# Reading an antibody interface with ThiS

An aspartate sits in a loop of ThiS, a sulfur carrier protein from Actinomycetes, with a glycine on one side and a valine on the other. Our binder is an antibody Fv modelled against this loop and the surrounding surface. All structures and outcomes here come from computation, and none has been measured.

Target sequence: MITLSVNGAPAELPDGTTVADLVAQRAAGHDRVAVARNGDVVPRSSWPATPLTSGDTVEVLAPTAGG

Starting design: VH: QVQLQESGPGLVKPSETLSLTCTVSGGSLLNEEISLGWIRQPPGKGLEWIGSIDYSGSTYYNPSLKSRVTISVDTSKNQFSLKMNSMTAADTAVYYCARTINLWLPYIPRRYLNFIYYWGQGTLVTVSS VL: QSALTQPPSVSGAPGQRVAISCTGSSANISARNLVHWYQQLPRTAPKLLIYGNNKRFSGVPDRFSGSQSGTSASLVITGLQPEDEADYFCQSYLSSLNYAVFGTGTKVTVL

Here is the predicted structure of the unmutated complex.
Amino acid sequence: MITLSVNGAPAELPDGTTVADLVAQRAAGHDRVAVARNGDVVPRSSWPATPLTSGDTVEVLAPTAGG
Amino acid sequence: QVQLQESGPGLVKPSETLSLTCTVSGGSLLNEEISLGWIRQPPGKGLEWIGSIDYSGSTYYNPSLKSRVTISVDTSKNQFSLKMNSMTAADTAVYYCARTINLWLPYIPRRYLNFIYYWGQGTLVTVSS
Amino acid sequence: QSALTQPPSVSGAPGQRVAISCTGSSANISARNLVHWYQQLPRTAPKLLIYGNNKRFSGVPDRFSGSQSGTSASLVITGLQPEDEADYFCQSYLSSLNYAVFGTGTKVTVL
């Protein structure tokens, strides 16, 4: 398990969880979201190849449901 | 963490060109969901958007400033720059660089979610003889 | 310069509720043209407070809330604190012009 912050709240996720996995969990139903990891924007094209690690601070920016 | 830092002269003579550089540290300069911008604030007044540059290299400028403004990037130094010609006393302001979320939304006509995620610290530029 | 209209100032006592309006044309504010809010503490750069009408940025206290209806948006501070004394700016984005539009700014004074 890794321990990180998502949108200012503590979270525990399996080892090897990617940004793509987190978005699927946290932003289901949103067509377009932005993700910042440790203050840097991770573009959608990089999500599947970007692993999360313990101590990460992640913002999932989902301004409207369904886009 | 990502930080933005403006650098350049604090004093510019009337009619001369302002040249400012913003250095991005702790993260990438650009990607397809980021644009980079400049905003200014005259002392005691509000915010004025100057312009932006996106991942494709396209630039967009405030129409009232467009004829005198150039924004460019230097990816090798992780920097982007503002040049503003023909400075006058009315251009005295704090100049901020900005790192902006620029997310395409699937509407017709196309819309963008665009807001400033990170601001630089600001640098005062005074135009005086 | 086209700008979003905000009241120049609002004030309230500690613990009170204040509201800041942000008004534009239908080109500036609409259901598909969202409003964002920035807080500028004295002698500092602005920082993101609210994005997408009503989403608090990480670390922003829940006494801050935003809403949008028609061509207007509102920022509400409940339980006003002395540290909330700052300038507040709304912002929208004109996608057809690729142009960020700021509000005129509101000074919040805590009495």
């Amino acid at each position: 398990m890794i321990t990180l912050s998502v949108n200012g709240a503590p979270a525990e996720l399996p080892d090897g969880t990617t940004v793509a996995d987190l978005v699927a969990q946290r932003a289901a139903g949103h067509d377009r979201v932005a993700v910042a990891r440790n203050g840097d924007v991770v573009p959608r094209s990089s999500w599947p190849a970007t692993p999360l690690t313990s101590g990460d601070t992640v913002e999932v920016l989902a301004p409207t449901a369904g886009g | 963490q990502v930080q933005l830092q403006e650098s350049g002269p604090g004093l510019v003579k009337p009619s001369e060109t302002l040249s400012l550089t913003c250095t991005v540290s702790g993260g990438s300069l650009l990607n397809e969901e980021i644009s980079l911008g400049w905003i200014r604030q005259p002392p005691g007044k509000g915010l004025e958007w100057i312009g932006s540059i996106d991942y494709s290299g396209s630039t967009y400028y405030n129409p009232s400033l467009k004829s005198r403004v150039t924004i460019s990037v230097d990816t090798s130094k992780n920097q982007f720059s503002l040049k503003m010609n023909s400075m006058t006393a009315a251009d005295t302001a704090v100049y901020y660089c900005a790192r902006t979320i620029n997310l395409w939304l699937p509407y017709i006509p196309r819309r963008y979610l665009n807001f400033i995620y990170y601001w630089g610290q600001g640098t005062l530029v005074t135009v005086s003889s | 310069q086209s700008a979003l209209t905000q009241p120049p100032s609002v004030s309230g006592a500690p613990g009170q509720r204040v509201a800041i309006s942000c008004t534009g044309s239908s080109a500036n504010i609409s259901a598909r043209n969202l409003v964002h809010w920035y807080q500028q503490l004295p002698r500092t750069a602005p920082k993101l407070l609210i994005y997408g009408n009503n989403k608090r940025f990480s670390g922003v206290p829940d006494r801050f809330s935003g809403s949008q209806s028609g061509t207007s948006a509102s920022l509400v501070i409940t339980g006003l604190q002395p540290e909330d004394e700052a300038d507040y700016f709304c912002q929208s984005y004109l996608s057809s012009l690729n142009y960020a539009v700021f509000g005129t700014g509101t000074k919040v004074t805590v009495l």

Numbering runs sequentially along each chain. Antibody residues are marked VH or VL, and unmarked residues belong to ThiS. Each mutant is built on the best design so far, the template, and compared with it.

At the start, that aspartate, Asp40, forms a salt bridge with VH Arg99 and hydrogen bonds with VH Ser28. CDR-H1 continues along Val41 to Ser45, CDR-H3 covers the strand residues Ala34, Ala36 and Leu61, and VL meets Glu59, Leu61 and Pro63.

## Around Val41 and Leu61

The first mutant combines VH Ile34 to Val, VH Leu36 to Trp and VL Leu94 to Val. It is predicted to bind far worse, and no reliable complex emerges. Of these positions, only VH Ile34 steadily touches the target in the template, at Val41. The bulky tryptophan may disturb the base of CDR-H1, but the swaps are not separated here.

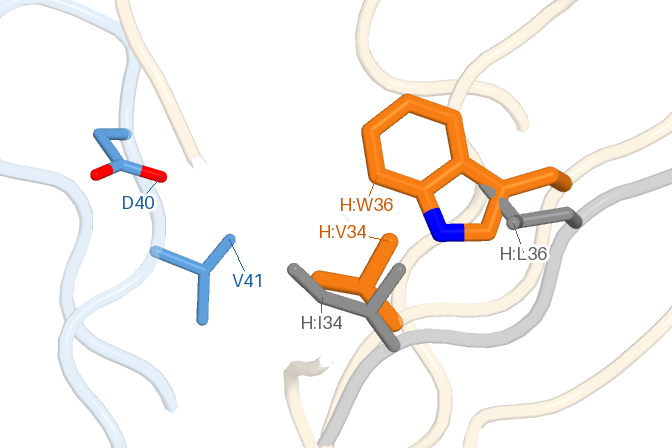
VH Ile34 to Val and VH Leu36 to Trp with Asp40 and Val41, showing old side chains in gray, new ones in orange and target residues in blue. Only one of the repeated predictions is pictured each time, with dashes for its possible hydrogen bonds; a bond that most other predictions lack is treated as absent in the text.

Pairing VH Ile34 to Val with VH Tyr117 to Phe leaves the prediction about level, and the template stays. The valine still reaches Val41, while the phenylalanine keeps Ala36 and Gly39 and adds Leu61. This suggests that the valine alone does not explain the previous result.

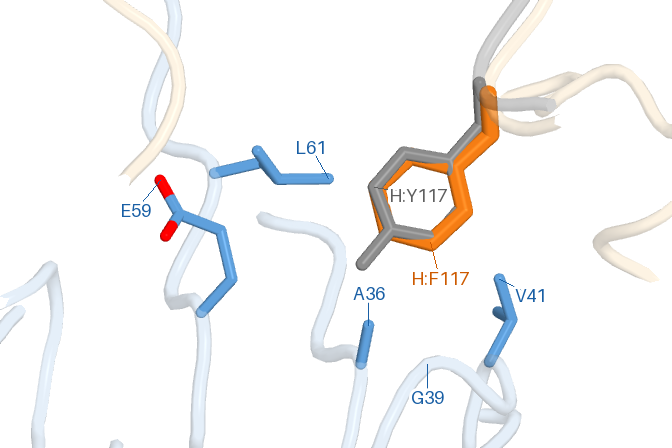
VH Tyr117 to Phe among Ala36, Gly39, Val41, Glu59 and Leu61.

With VH Ile101 to Asp, VH Tyr107 to Val and VL Tyr51 to Arg, the design comes out far behind in the prediction and cannot be placed with confidence. In the template, VH Ile101 covers Ala34, Val41 and Leu61, VL Tyr51 lies on Leu61 and Pro63, and VH Tyr107 has no steady partner. Burying charges against this nonpolar surface is probably costly.

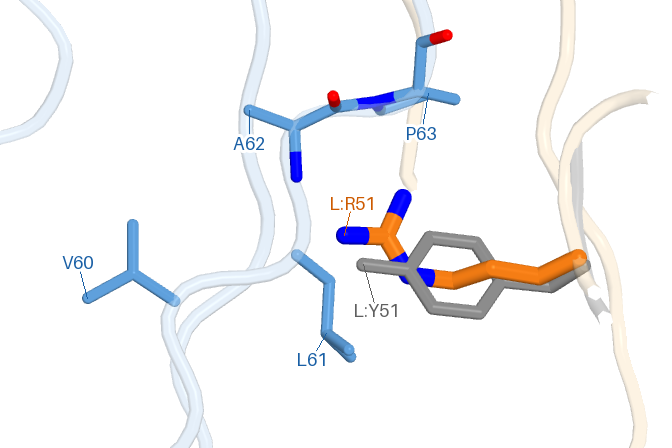
VL Tyr51 to Arg, laid onto the template's pose, with Val60, Leu61, Ala62 and Pro63.

## CDR-L2 and Glu59

A mutant carrying VH Phe115 to Met, VH Tyr118 to Ser and VL Ser58 to Phe is predicted to bind better and becomes the template. VL Phe58 trades the serine's hydrogen bond to Glu59 for packing against Asn7 and Gly8, where glycine leaves the backbone accessible to a flat ring. VH Ser118 gives up Gly39, and VH Met115 only grazes Leu61, like its predecessor.

Elsewhere, VH Glu33 gains a salt bridge to Arg32, and new hydrogen bonds join VH Tyr117 to Glu59 and VH Gln1 to the Gly39 backbone. The swaps share the credit.

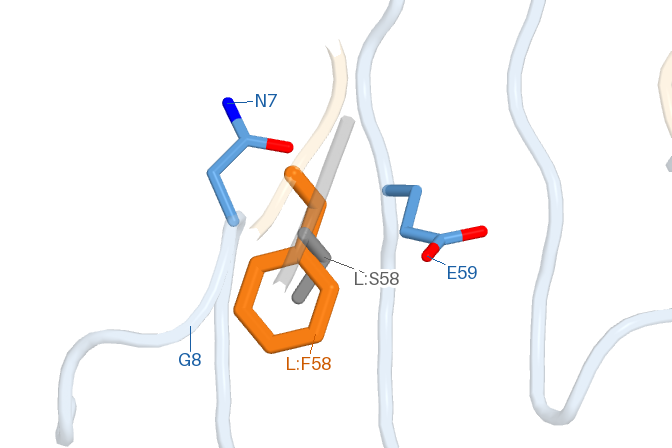
VL Ser58 to Phe beside Asn7, Gly8 and Glu59.

## The loops bearing Arg32 and Pro43

Next come VH Glu32 to Tyr, VH Leu103 to Glu and VH Trp104 to Tyr. Predicted binding is far worse, with no dependable placement. The template's VH Glu32 rests on Pro43 and hydrogen bonds to Ser45, while VH Leu103 lies against Arg32 and VH Trp104 brushes it. Offering that arginine an opposite charge does not rescue this combination.

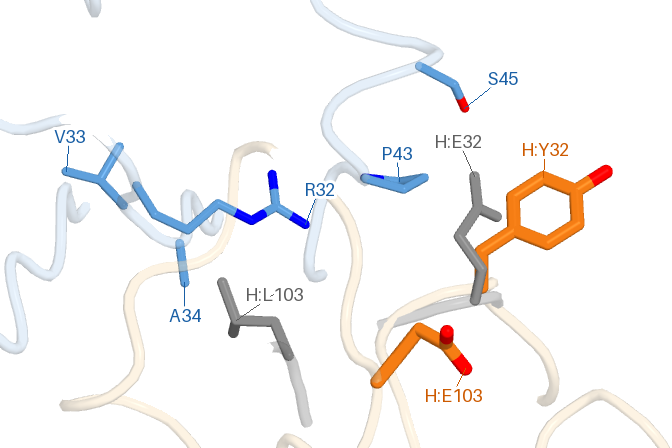
VH Glu32 to Tyr and VH Leu103 to Glu, laid onto the template's pose, with Arg32, Val33, Ala34, Pro43 and Ser45.

Swapping VH Asn31 to Tyr, VH Ile34 to Trp and VL Lys55 to Phe puts the design far behind in the prediction, its position uncertain. Beforehand, VH Asn31 bonds to the Val41 backbone, VH Ile34 touches the same residue, and VL Lys55 skims Ala62 through Ala65. Large rings may crowd the fit of CDR-H1.

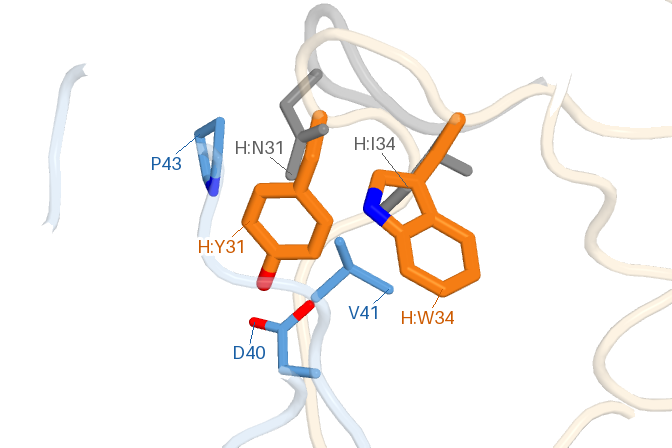
VH Ile34 to Trp and VH Asn31 to Tyr, laid onto the template's pose, with Asp40, Val41 and Pro43.

## The acidic side chains Glu59 and Asp40

VH Tyr117 to Arg with VL Lys55 to His is predicted to bind far worse. Yet the arginine forms a salt bridge with Glu59, and the histidine hydrogen bonds to Thr64. What disappears is the tyrosine's packing on Ala36, Gly39 and Leu61, along with that of VH Ile101 on Ala34. The new polar contacts apparently cannot repay this loss.

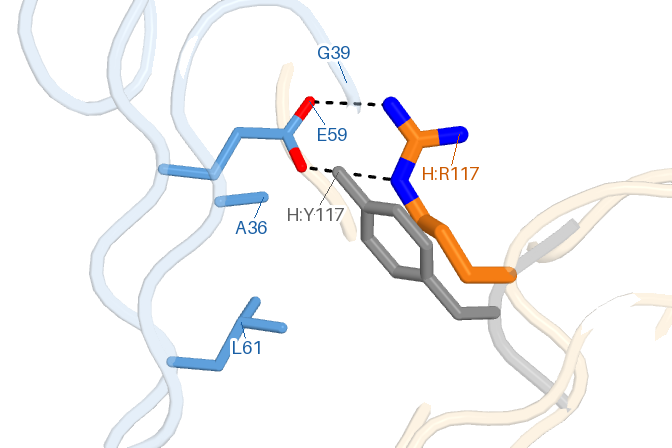
VH Tyr117 to Arg with Ala36, Gly39, Glu59 and Leu61.

Combining VH Ile34 to Ala and VH Arg99 to Ser sets the prediction far back and yields no convincing complex. Both new side chains are probably too short for the old jobs, covering Val41 and pairing with Asp40.

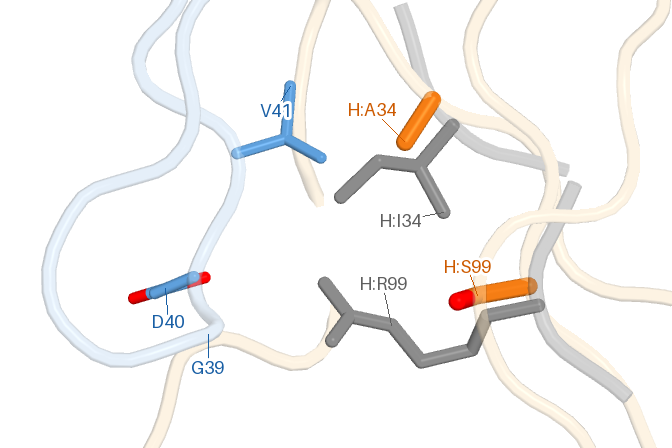
VH Ile34 to Ala and VH Arg99 to Ser near Gly39, Asp40 and Val41.

## The middle of CDR-H3

With VH Pro106 to Glu and VL Phe57 to Ile, the design comes out far ahead in the prediction, and both swaps enter the template. Where the proline simply rests on Asp31 and Arg32, the glutamate keeps Arg32, makes a backbone hydrogen bond to Asp31 and forms a salt bridge with Arg44. Its neighbor VH Tyr107 now lies against His30 and bonds to the backbones of Gly29 and His30.

These gains plausibly outweigh placing a negative charge near Asp31 and losing the VH Gln1 bond. VL Ile57 keeps Glu59 but releases Leu61, and its contribution cannot be separated.

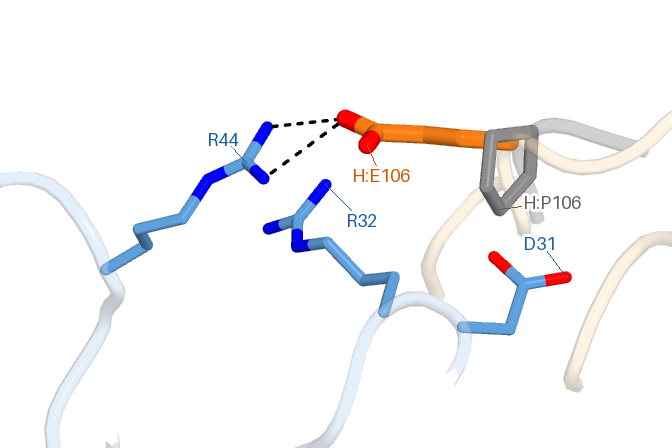
VH Pro106 to Glu with Asp31, Arg32 and Arg44.

VH Leu105 to Tyr plus VH Leu113 to Asn is predicted to bind far worse. Both leucines cover Pro63, and VH Leu105 also meets Arg32, whereas the tyrosine merely brushes Thr64 and the asparagine finds no steady partner. VH Glu33 switches its salt bridge from Arg32 to Arg44, and VH Glu106 loses its bond to Asp31. The leucines may therefore help seat the whole loop.

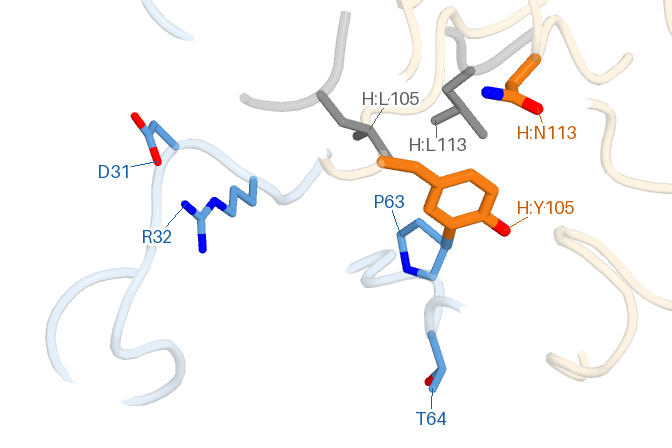
VH Leu105 to Tyr and VH Leu113 to Asn with Asp31, Arg32, Pro63 and Thr64.

## The base of CDR-H3

After VH Arg99 to Tyr and VH Leu103 to Phe, predicted binding is essentially unchanged, and neither swap is kept. The tyrosine replaces the salt bridge with hydrogen bonds to Asp40 and the Val41 backbone, although VH Ser28 lets go of Asp40. The phenylalanine covers Arg32 and Ala34 just as leucine does. In this pairing, VH position 99 can do without its charge.

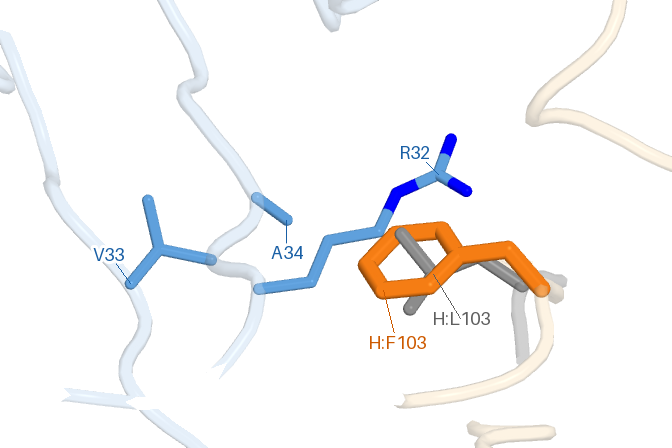
VH Leu103 to Phe beside Arg32, Val33 and Ala34.

When VH Arg99 to Tyr accompanies VH Tyr117 to Thr, the mutant falls far behind in the prediction and has no trustworthy placement. Since the first swap is tolerated in the previous mutant, suspicion falls on the threonine. It seems too short to cover Ala36 and Leu61 while bonding to Glu59.

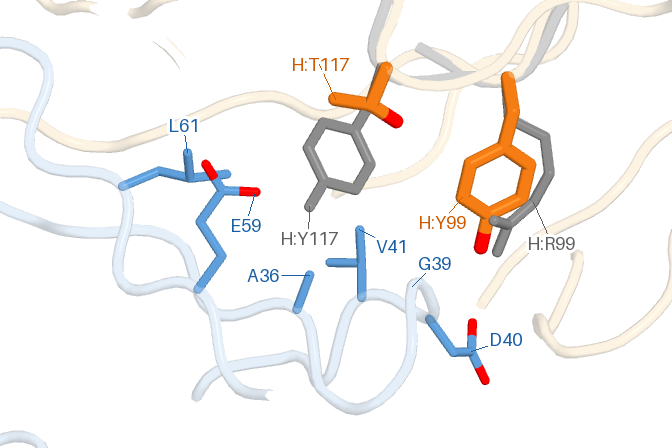
VH Tyr117 to Thr and VH Arg99 to Tyr, laid onto the template's pose, with Ala36, Gly39, Asp40, Val41, Glu59 and Leu61.

VH Arg99 to Gly with VH Trp104 to Gln is expected to bind far worse. The glutamine grazes Arg32 much as tryptophan does, but the glycine offers Asp40 nothing. VH Ser28 also loses its bonds to Asp40, and VH Glu33 its bond to the Arg44 backbone, suggesting that the disruption spreads into CDR-H1.

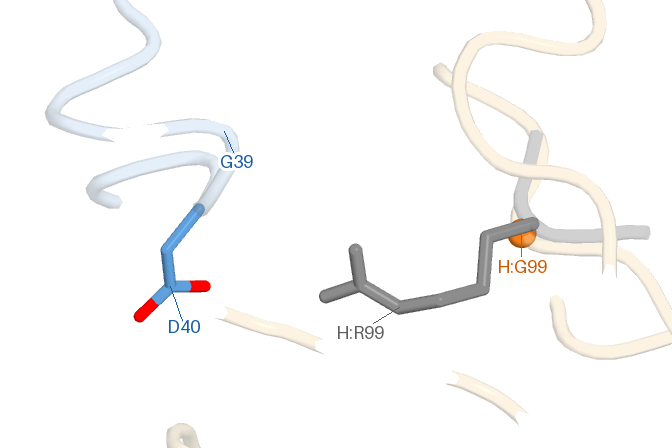
VH Arg99 to Gly near Gly39 and Asp40.

The pair VH Gly27 to Arg and VH Tyr117 to Thr comes out far behind in the prediction, without a reliable complex. VH Gly27 only skirts Asp40 in the template. Losing the ring over Ala36 and Leu61 is again a likely cause, though replacing glycine could also strain CDR-H1.

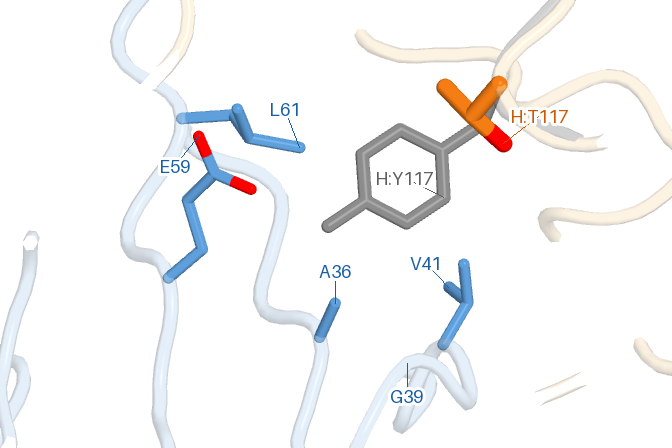
VH Tyr117 to Thr, laid onto the template's pose, with Ala36, Gly39, Val41, Glu59 and Leu61.

## From Glu59 to Pro63

Together, VH Asn31 to Arg, VL Ile57 to Pro and VL Phe58 to Ser make predicted binding far worse. The arginine keeps Pro43 but lacks the bond to the Val41 backbone, and the proline hardly reaches Glu59. The serine adds a hydrogen bond to Glu59 but leaves Gly8, while VH Tyr117 loses its own bond to Glu59. Several losses probably add up.

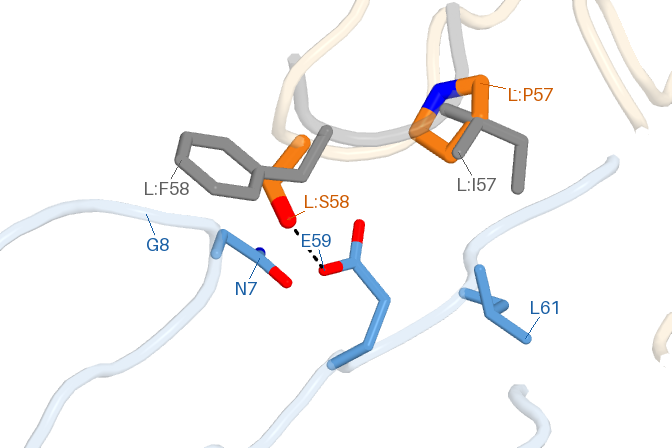
VL Phe58 to Ser and VL Ile57 to Pro with Asn7, Gly8, Glu59 and Leu61.

A mutant with VH Ile101 to Arg and VL Tyr51 to Phe lands far behind in the prediction and docks differently. The arginine sits near the like-charged Arg44 instead of covering Ala34 and Val41. The phenylalanine meets Asp21, Ala24 and Gln25 instead of Leu61 through Pro63. With the pose changed, we cannot judge the missing hydroxyl alone.

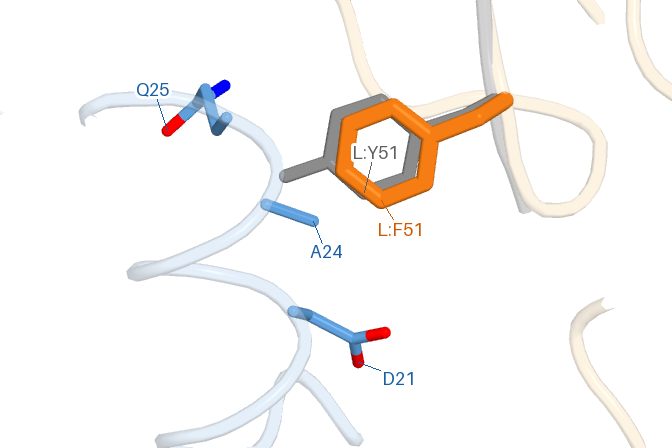
VL Tyr51 to Phe, with the old binder laid onto the new pose, beside Asp21, Ala24 and Gln25.

VH Tyr117 to His with VL Tyr51 to Val is predicted to bind far worse, and its placement is unresolved. Both tyrosines touch Leu61 in the template, with VH Tyr117 bonding to Glu59 and VL Tyr51 to the Ala62 backbone. The smaller replacements probably cannot supply both packing and reach.

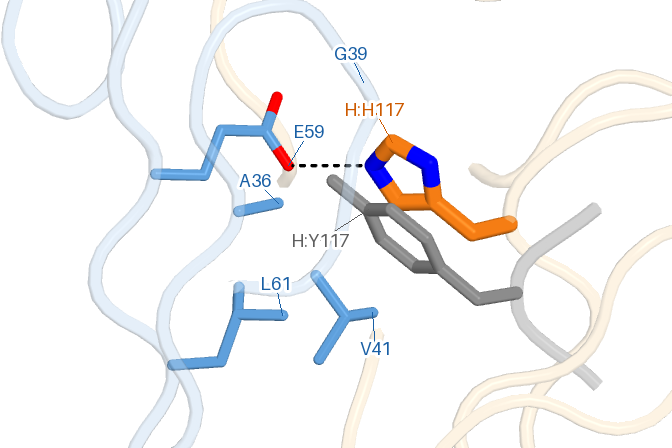
VH Tyr117 to His with Ala36, Gly39, Val41, Glu59 and Leu61.

## What ThiS asks of a binder

The best design carries VH Pro106 to Glu, VH Phe115 to Met, VH Tyr118 to Ser, VL Phe57 to Ile and VL Ser58 to Phe. It is predicted to bind far better than the start, with a confidently modelled interface.

Final design: VH: QVQLQESGPGLVKPSETLSLTCTVSGGSLLNEEISLGWIRQPPGKGLEWIGSIDYSGSTYYNPSLKSRVTISVDTSKNQFSLKMNSMTAADTAVYYCARTINLWLEYIPRRYLNMIYSWGQGTLVTVSS VL: QSALTQPPSVSGAPGQRVAISCTGSSANISARNLVHWYQQLPRTAPKLLIYGNNKRIFGVPDRFSGSQSGTSASLVITGLQPEDEADYFCQSYLSSLNYAVFGTGTKVTVL

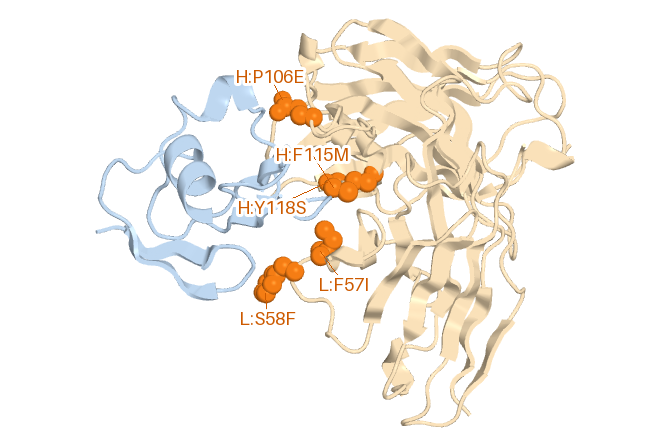
The final complex, with ThiS pale blue, the antibody pale orange and side chains that differ from the start as orange spheres.

The predictions favor nonpolar cover at the center: isoleucine at VH 101 over Ala34 and Val41, leucines at VH 105 and 113 over Pro63, and tyrosines at VH 117 and VL 51 around Leu61. Phenylalanine also serves at VH 117 in the starting background.

At the rim, they favor a long hydrogen-bonding partner for Asp40 at VH 99, asparagine at VH 31 for the Val41 backbone, and glutamates at VH 33 and 106 for Arg32 and Arg44. VH Tyr107 against His30 and VL Phe58 against Asn7 and Gly8 extend the interface.

They disfavor charges on the nonpolar center, short side chains at VH 99 or 117, and bulky additions to CDR-H1. Because every mutant combines swaps, each of these single-position preferences remains an inference.